Mutating a nanobody against a clostridial HPt domain protein

The target is an HPt domain-containing protein from Clostridium: MNITEKDLVVEVKEKYRDLVPIFLNARLSDVEKLEVAVEFSDFETVGLIGHSIHGAGGSYGFQFASKLGEELEAAAARENSTEIIAIINSLREYLASVKVTYID

The binder is a nanobody, starting from this sequence: QVQLQESGGGLVQAGGSLRLSCKASGIVANAKFMTWYRQAPGKERELVALITLGGVSNTVDSVKGRFTISRDNVQNTVYLEMNNLKPEDTAVYYCNARLAGTDAQYWGQGTQVTVSS

Predicted structure:
Amino acid sequence: MNITEKDLVVEVKEKYRDLVPIFLNARLSDVEKLEVAVEFSDFETVGLIGHSIHGAGGSYGFQFASKLGEELEAAAARENSTEIIAIINSLREYLASVKVTYID
Amino acid sequence: QVQLQESGGGLVQAGGSLRLSCKASGIVANAKFMTWYRQAPGKERELVALITLGGVSNTVDSVKGRFTISRDNVQNTVYLEMNNLKPEDTAVYYCNARLAGTDAQYWGQGTQVTVSS
Repeated sequence: MNITEKDLVVEVKEKYRDLVPIFLNARLSDVEKLEVAVEFSDFETVGLIGHSIHGAGGSYGFQFASKLGEELEAAAARENSTEIIAIINSLREYLASVKVTYID
Repeated sequence: QVQLQESGGGLVQAGGSLRLSCKASGIVANAKFMTWYRQAPGKERELVALITLGGVSNTVDSVKGRFTISRDNVQNTVYLEMNNLKPEDTAVYYCNARLAGTDAQYWGQGTQVTVSS
């Protein structure tokens, strides 16, 4: 999955401003949990976290994160550690680079 | 300088407890993963426990419920609390640091744990 400049800018309504840091911190925690899970070949946990990222990403308008969550679910079903590691790295890069702008 | 220093090993009776420590310094002080491995005589080195910089951890099934890994990011020290020790836990225990991105690994010299029956 290639990250485009458009993917890195997320528009969020001003009234949700206080929730965005909570959401982003949860995704950073998810990256750490994924790293441990894949190291232990715990594909069930990878799949569950992937599903959670897919849903939460979509709900907050972080569509690229949502897509990575969907890819994690699929890679976990294939038990493909190499794919999972690549997706984790993409998620980490995305979270480090994403810019949130607030709109009314 | 890069350095990992293990301590806390020794001889203990079955059912006993030990606490291993691994002090990290230099570029490994904030390593992404800090890991304990062990190597019993005649066996390959095996994973025991892993902890991330953020405190997310896991242990292998054979020690689950008996061993706990923890990390003090202020003192740059990782601990392995070993309880209800069994003769099969006898091994040299190694601390390992894995850096993000490069997957570079750094190893300590190891500390001997001997559990007598």

The site lies on the target's helices, where a hydrophobic patch formed by Val36 and Phe40 sits among the acidic Glu32, Glu35 and Glu39, with Lys33 and Arg92 nearby. The nanobody meets it with its three CDR loops and part of its framework. Residues are numbered sequentially along each chain, without an antibody numbering scheme.

Every structure and outcome here is a computed prediction, not a laboratory measurement. Each mutant is made from, and compared with, the best design so far, called the parent.

1. The binder's Asn58, in CDR2, rests against the target's Phe40. Is N58R one to keep or toss? Either, since predicted binding is about the same, and the parent stays. Arginine keeps the Phe40 contact, reaches the target's Val36 and forms a salt bridge with its Asp42. The cost of ordering a long side chain and stripping water from the charges may cancel the gain.

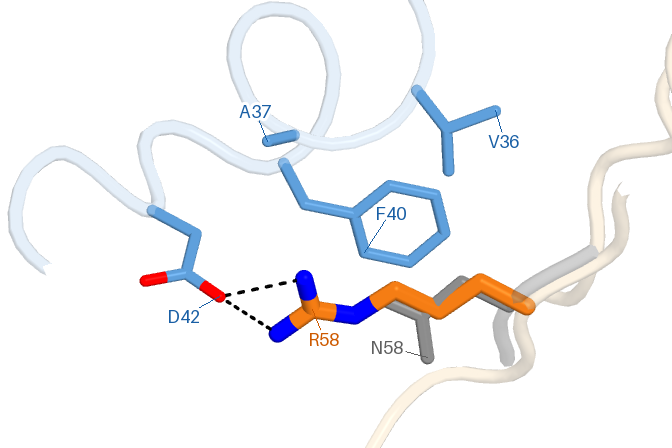
N58R with the target's Val36, Ala37, Phe40 and Asp42, showing the old side chain in gray, the new one in orange and target residues in blue. These views use one predicted model apiece and draw its polar contacts as dashes; a bond that most other predictions lack is treated as absent in the text.

2. Is N58T, which puts a short, branched side chain in place of that asparagine beside the target's Phe40, favourable or unfavourable? Unfavourable: predicted binding is weaker, and the mutation is dropped. The mutant has no reliable docked structure to inspect, but threonine may be too short to cover the ring.

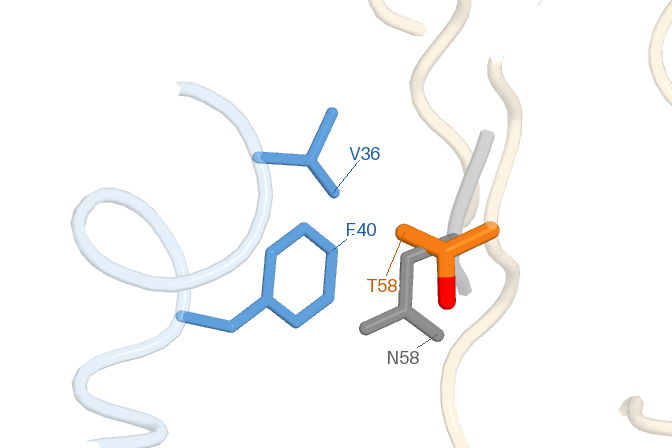
N58T beside the target's Val36 and Phe40.

3. N58S swaps the same asparagine on the target's Phe40 for a small polar serine. Is that bad news for binding? Yes, the prediction worsens, so Asn58 stays. Again the mutant's placement is uncertain. Taken with threonine and arginine, this suggests that the position needs some reach.

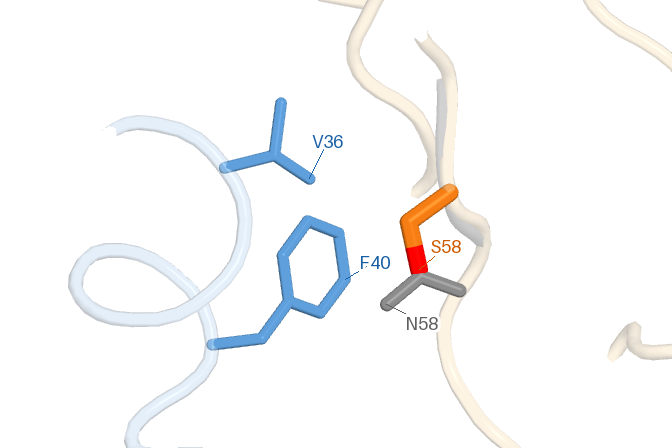
N58S with Val36 and Phe40 of the target.

4. The binder's Phe33, in CDR1, lies against the target's Glu35, while Asn58 touches the target's Phe40. Do F33I and N58D together make the nanobody stick better? No, predicted binding is far worse, and both are discarded. No dependable complex emerges. Aspartate could be unwelcome on such an acidic surface, but its effect cannot be separated from that of isoleucine.

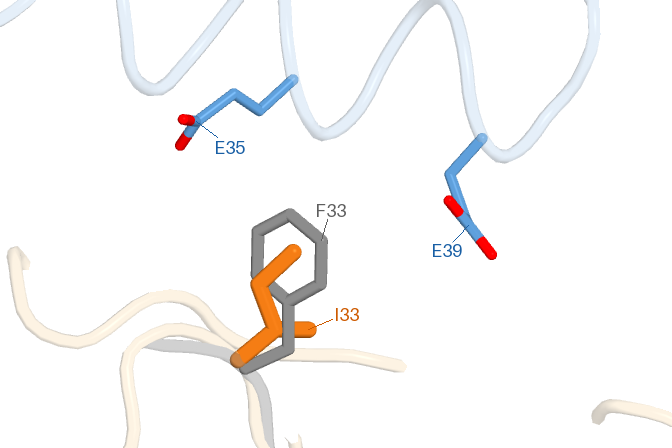
F33I near the target's Glu35 and Glu39, with the mutant overlaid on the parent's pose.

5. In CDR2, the binder's Thr52 hydrogen-bonds to the target's Glu32. What does T52F, combined with F33D at the phenylalanine touching the target's Glu35, do to affinity? It lowers predicted affinity sharply, and the parent stands. The docking is too uncertain to read. Phenylalanine cannot supply threonine's hydrogen bond, and aspartate brings negative charge toward glutamates, so either or both could be responsible.

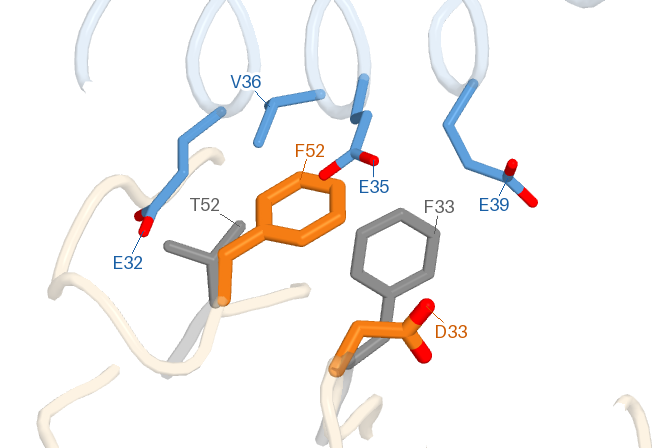
T52F and F33D, superimposed on the parent's pose, with the target's Glu32, Glu35, Val36 and Glu39.

6. F33L and N58Y replace the binder residues that lean on the target's Glu35 and Phe40, respectively. Keep or toss the pair? Toss, because modelled binding falls a long way. Leucine is smaller than the residue it replaces and tyrosine much bulkier, but with two mutations and no trustworthy structure, the loss cannot be assigned to either.

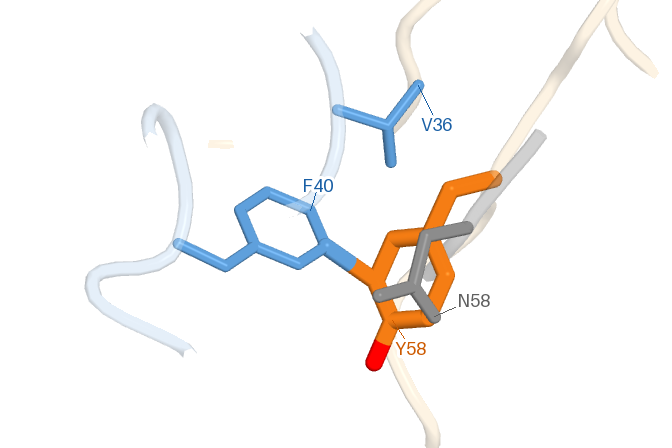
N58Y next to the target's Val36 and Phe40.

7. The binder's Leu53 is in CDR2 but makes no consistent contact with the target. Is L53Y favourable or unfavourable? Neither: it looks neutral in the prediction and is not adopted. Tyrosine finds no lasting partner either, which probably explains the indifference.

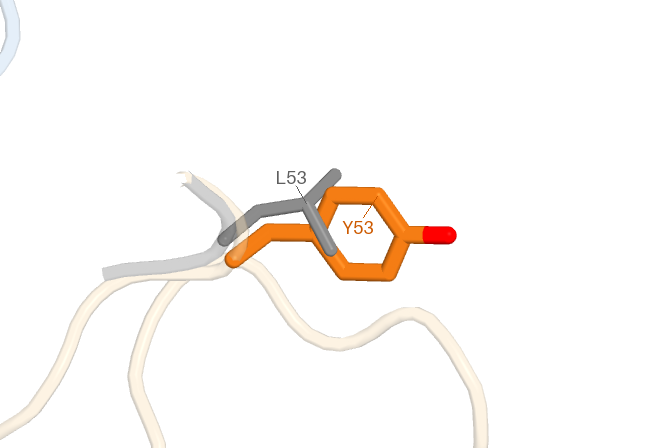
L53Y, with no target residue near enough to draw.

8. Arg98, in the binder's CDR3, forms a salt bridge with the target's Glu39. Is R98H bad news? No, it is neither good nor bad for predicted binding, and the parent is retained. The shorter histidine only grazes Glu39, while the binder's Lys32 settles against the target's Glu35. Either that contact compensates or the salt bridge contributes less than it appears to.

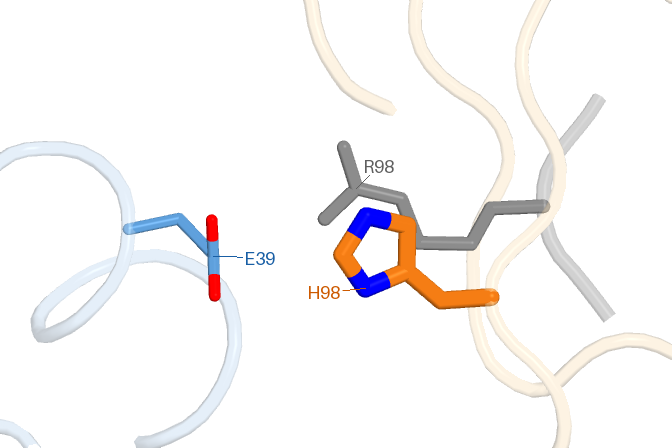
R98H and the target's Glu39.

9. Leu50, in the binder's CDR2, presses on the target's Val36, Glu39 and Phe40. Does L50A make the nanobody hold on better? Yes, predicted binding improves, and this mutant becomes the parent. Alanine touches only Phe40, but its neighbours gain: the binder's Phe33 reaches Val36, its framework Tyr37 hydrogen-bonds to Glu39, and its Leu47 also meets Glu39. Leucine was probably propping the surfaces apart.

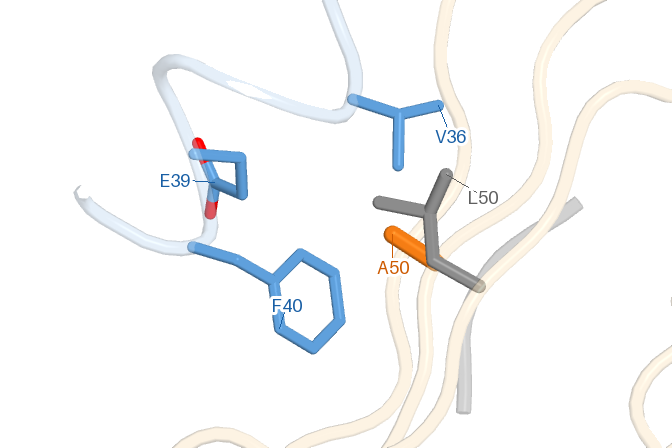
L50A facing the target's Val36, Glu39 and Phe40.

10. The binder's new Ala50 sits against the target's Phe40. What does A50I do to affinity? It greatly lowers the predicted affinity, so alanine stays. Isoleucine touches the target's Val36, Glu39 and Phe40, as leucine did, but the binder's Phe33 loses Val36 and its Leu47 loses Glu39. Bulk here seems to win contacts for one residue at the expense of the overall fit.

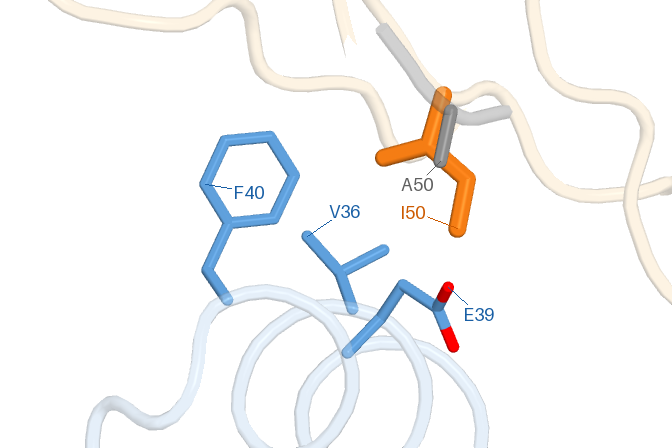
A50I among Val36, Glu39 and Phe40 of the target.

11. In the Ala50 parent, the binder's Asn58 still contacts the target's Phe40. Keep or toss N58R in this setting? Either, as computed binding hardly moves, and asparagine remains. Arginine again lies along the target's Val36 and Phe40 and pairs with its Asp42. In both backgrounds, an extra salt bridge brings no clear predicted benefit.

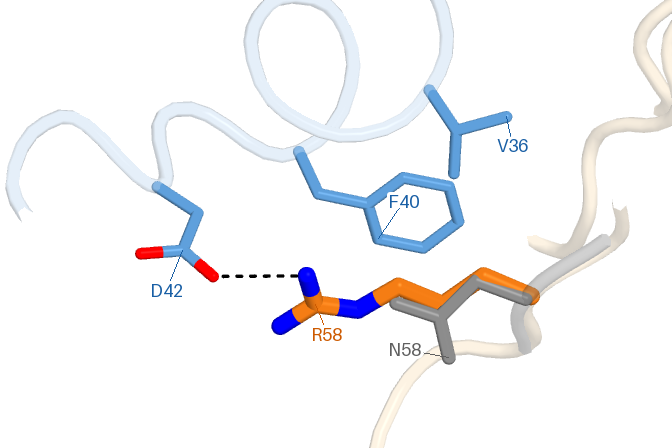
N58R with the target's Val36, Phe40 and Asp42.

12. Gly55, in the binder's CDR2, just brushes the target's Glu32. Is G55S favourable or unfavourable? Neither, according to the prediction, and the parent is unchanged. Serine makes the same marginal contact, so the loop appears to accept a small side chain without putting it to use.

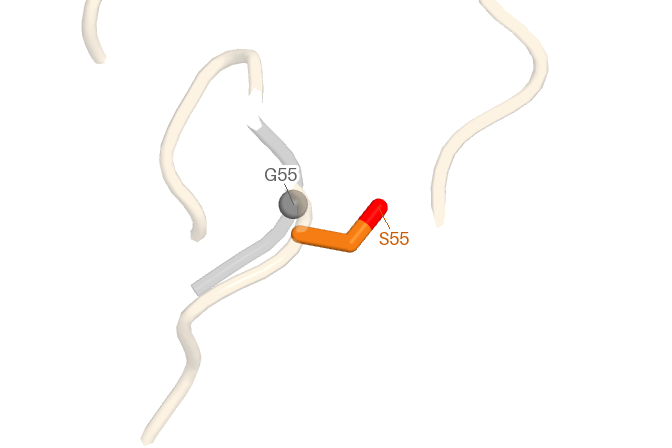
G55S, with no target residue within drawing range.

13. The binder's Thr59, also in CDR2, is only in glancing contact with the target's Phe40. Is T59I bad news for binding? No, nor good news: the prediction is about level, and threonine stays. Isoleucine engages the ring no better, so its added hydrophobic surface probably goes unburied.

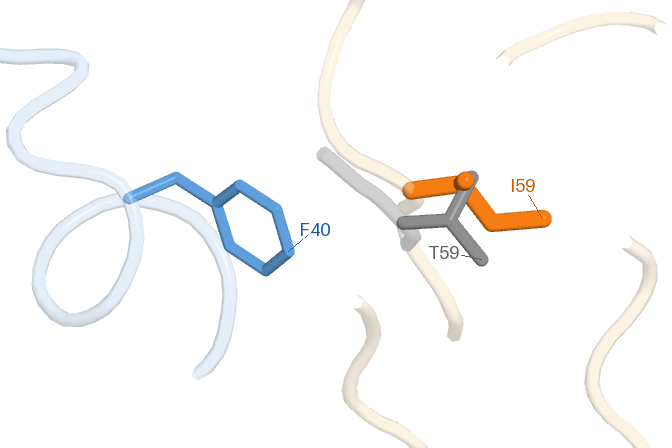
T59I near the target's Phe40.

14. Val56, in the binder's CDR2, nestles against the target's Glu32 and Val36. Does V56K make it stick better? No, binding is predicted to be much weaker, and the mutation is rejected. Lysine gives up both contacts and lies against the target's Lys33 instead. Lost hydrophobic packing and neighbouring positive charges are the likely costs, even on a mostly acidic site.

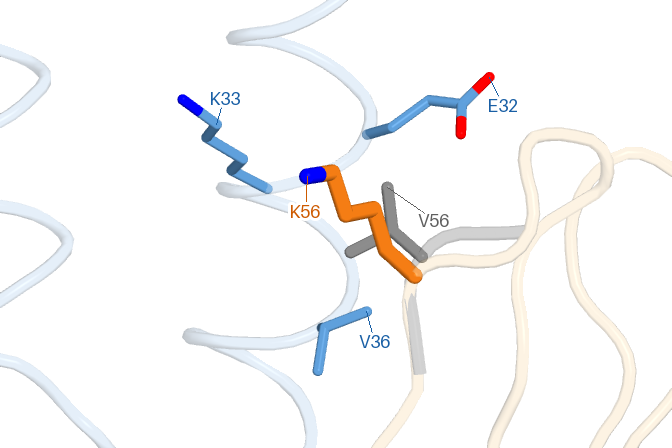
V56K with the target's Glu32, Lys33 and Val36.

15. The binder's Thr35, at the end of CDR1, scarcely reaches the target's Glu39. What does T35P do to affinity? It leaves predicted affinity about where it was and is not carried forward. Proline stays just as peripheral. It constrains the backbone and removes a hydrogen-bond donor, but the modelled interface seems to tolerate that.

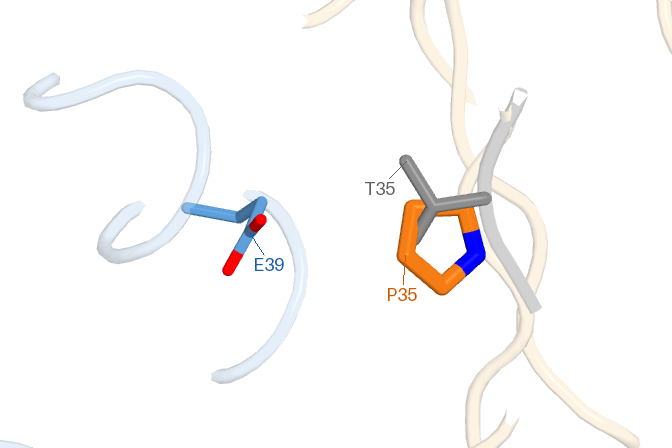
T35P alongside the target's Glu39.

16. A50F puts an aromatic ring where the binder's alanine meets the target's Phe40. Keep or toss? Toss: predicted binding is far worse, and no convincing docked arrangement is found. Two aromatic rings can pack well given room, but the results with leucine and isoleucine suggest there is little room here.

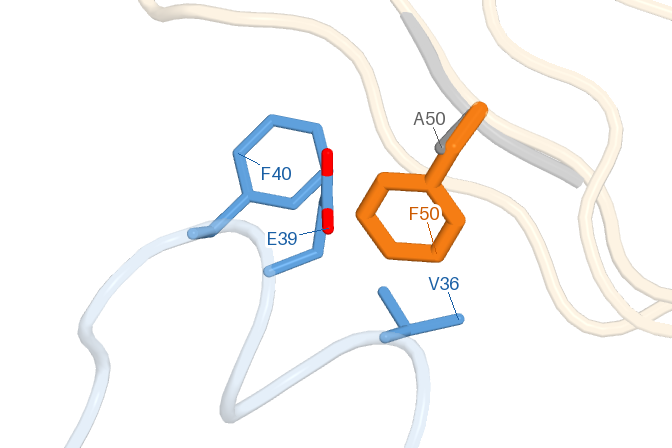
A50F laid onto the parent's pose, with the target's Val36, Glu39 and Phe40.

17. The backbone of the binder's Gly54, in CDR2, hydrogen-bonds to the target's Glu32, and Arg98 makes its salt bridge to the target's Glu39. Are G54H and R98K together favourable or unfavourable? Favourable: predicted binding strengthens, and both enter the parent. Histidine keeps the backbone bond while adding a further hydrogen bond and packing against Glu32, and lysine preserves the salt bridge. The fuller grip on Glu32 is a plausible reason, but neither mutation is tested alone.

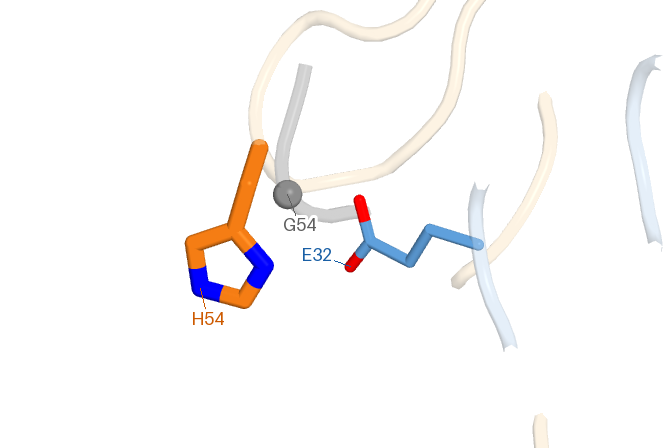
G54H beside the target's Glu32.

18. The binder's Phe33 now lies across the target's Glu35, Val36 and Glu39. Is F33N bad news? No, predicted binding is much the same, and the parent is kept. Asparagine trades the ring's packing for a hydrogen bond to Glu39, and the binder's Lys32 comes to rest on Glu35. The exchange looks roughly even, suggesting that the ring is dispensable.

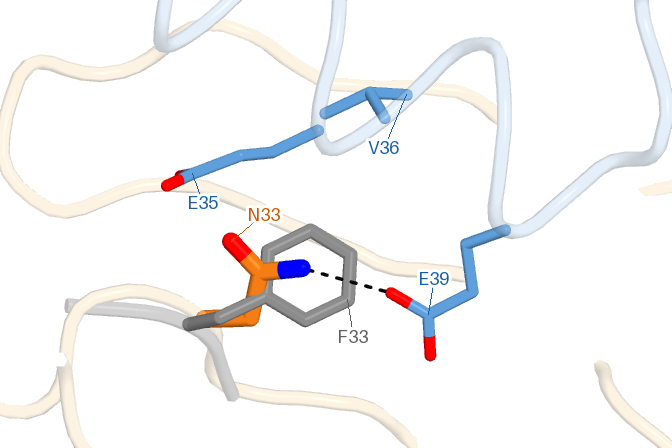
F33N with the target's Glu35, Val36 and Glu39.

19. F33L, this time without a partner mutation, replaces the same ring over the target's Glu35, Val36 and Glu39. Does the nanobody stick better? Yes, modelled binding improves, making this the new parent. Leucine packs against Glu39, and the binder's Lys32 meets Glu35. That Lys32 contact also appears in neutral mutants, so it cannot explain the gain alone; leucine may simply fit well here. The earlier loss with F33L could reflect N58Y or the different parent.

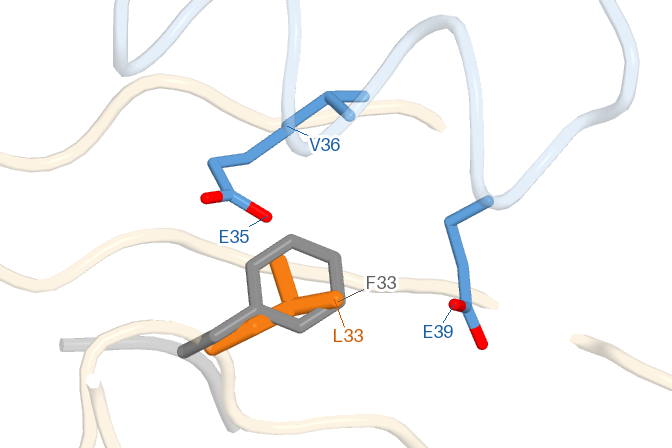
F33L against the target's Glu35, Val36 and Glu39.

The best design carries F33L, L50A, G54H and R98K. It has a confidently modelled interface and is predicted to bind far better than the starting nanobody: QVQLQESGGGLVQAGGSLRLSCKASGIVANAKLMTWYRQAPGKERELVAAITLHGVSNTVDSVKGRFTISRDNVQNTVYLEMNNLKPEDTAVYYCNAKLAGTDAQYWGQGTQVTVSS

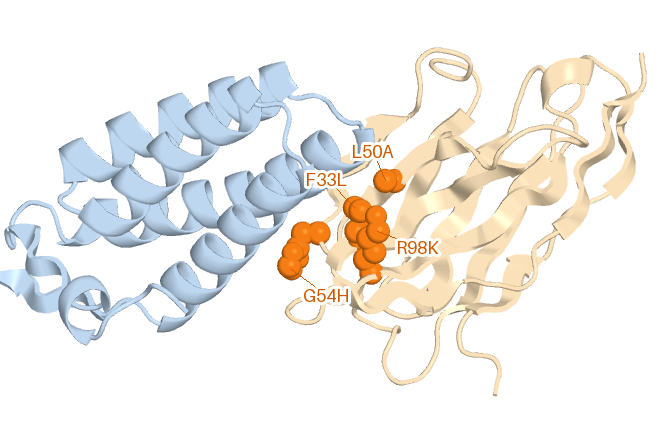
The final complex, with the target in pale blue, the binder in pale orange and the side chains that differ from the start as orange spheres.

So what does this target want? At its hydrophobic patch, the predictions favor a close, uncrowded fit. The binder's Leu47, Ala50, Asn58 and Val60 gather around the target's Phe40, and Val56 covers its Val36. Position 50 does best small, position 56 prefers compact, hydrophobic valine to lysine, and position 58 accepts asparagine or the longer arginine.

Around that patch, the predictions favor partners for the target's glutamates. Glu32 takes hydrogen bonds from the binder's Thr52 and His54. Glu39 receives a hydrogen bond from Tyr37, a salt bridge from Lys98 and packing from Leu33, whose medium-sized hydrophobic side chain does better than phenylalanine or asparagine. Glu35 forms a salt bridge with the binder's Lys32, although that lysine remains near the target's like-charged Arg92. The binder's Asp103 adds a hydrogen bond to the target's Asn89.

The predictions argue against bulk at binder position 50, lysine at 56, and serine or threonine at 58. Aspartate at 33 or 58 is suspect, though seen only in double mutants. The substitutions tried at the peripheral positions 35, 53, 55 and 59 offer little, and an added salt bridge is no guarantee of stronger predicted binding.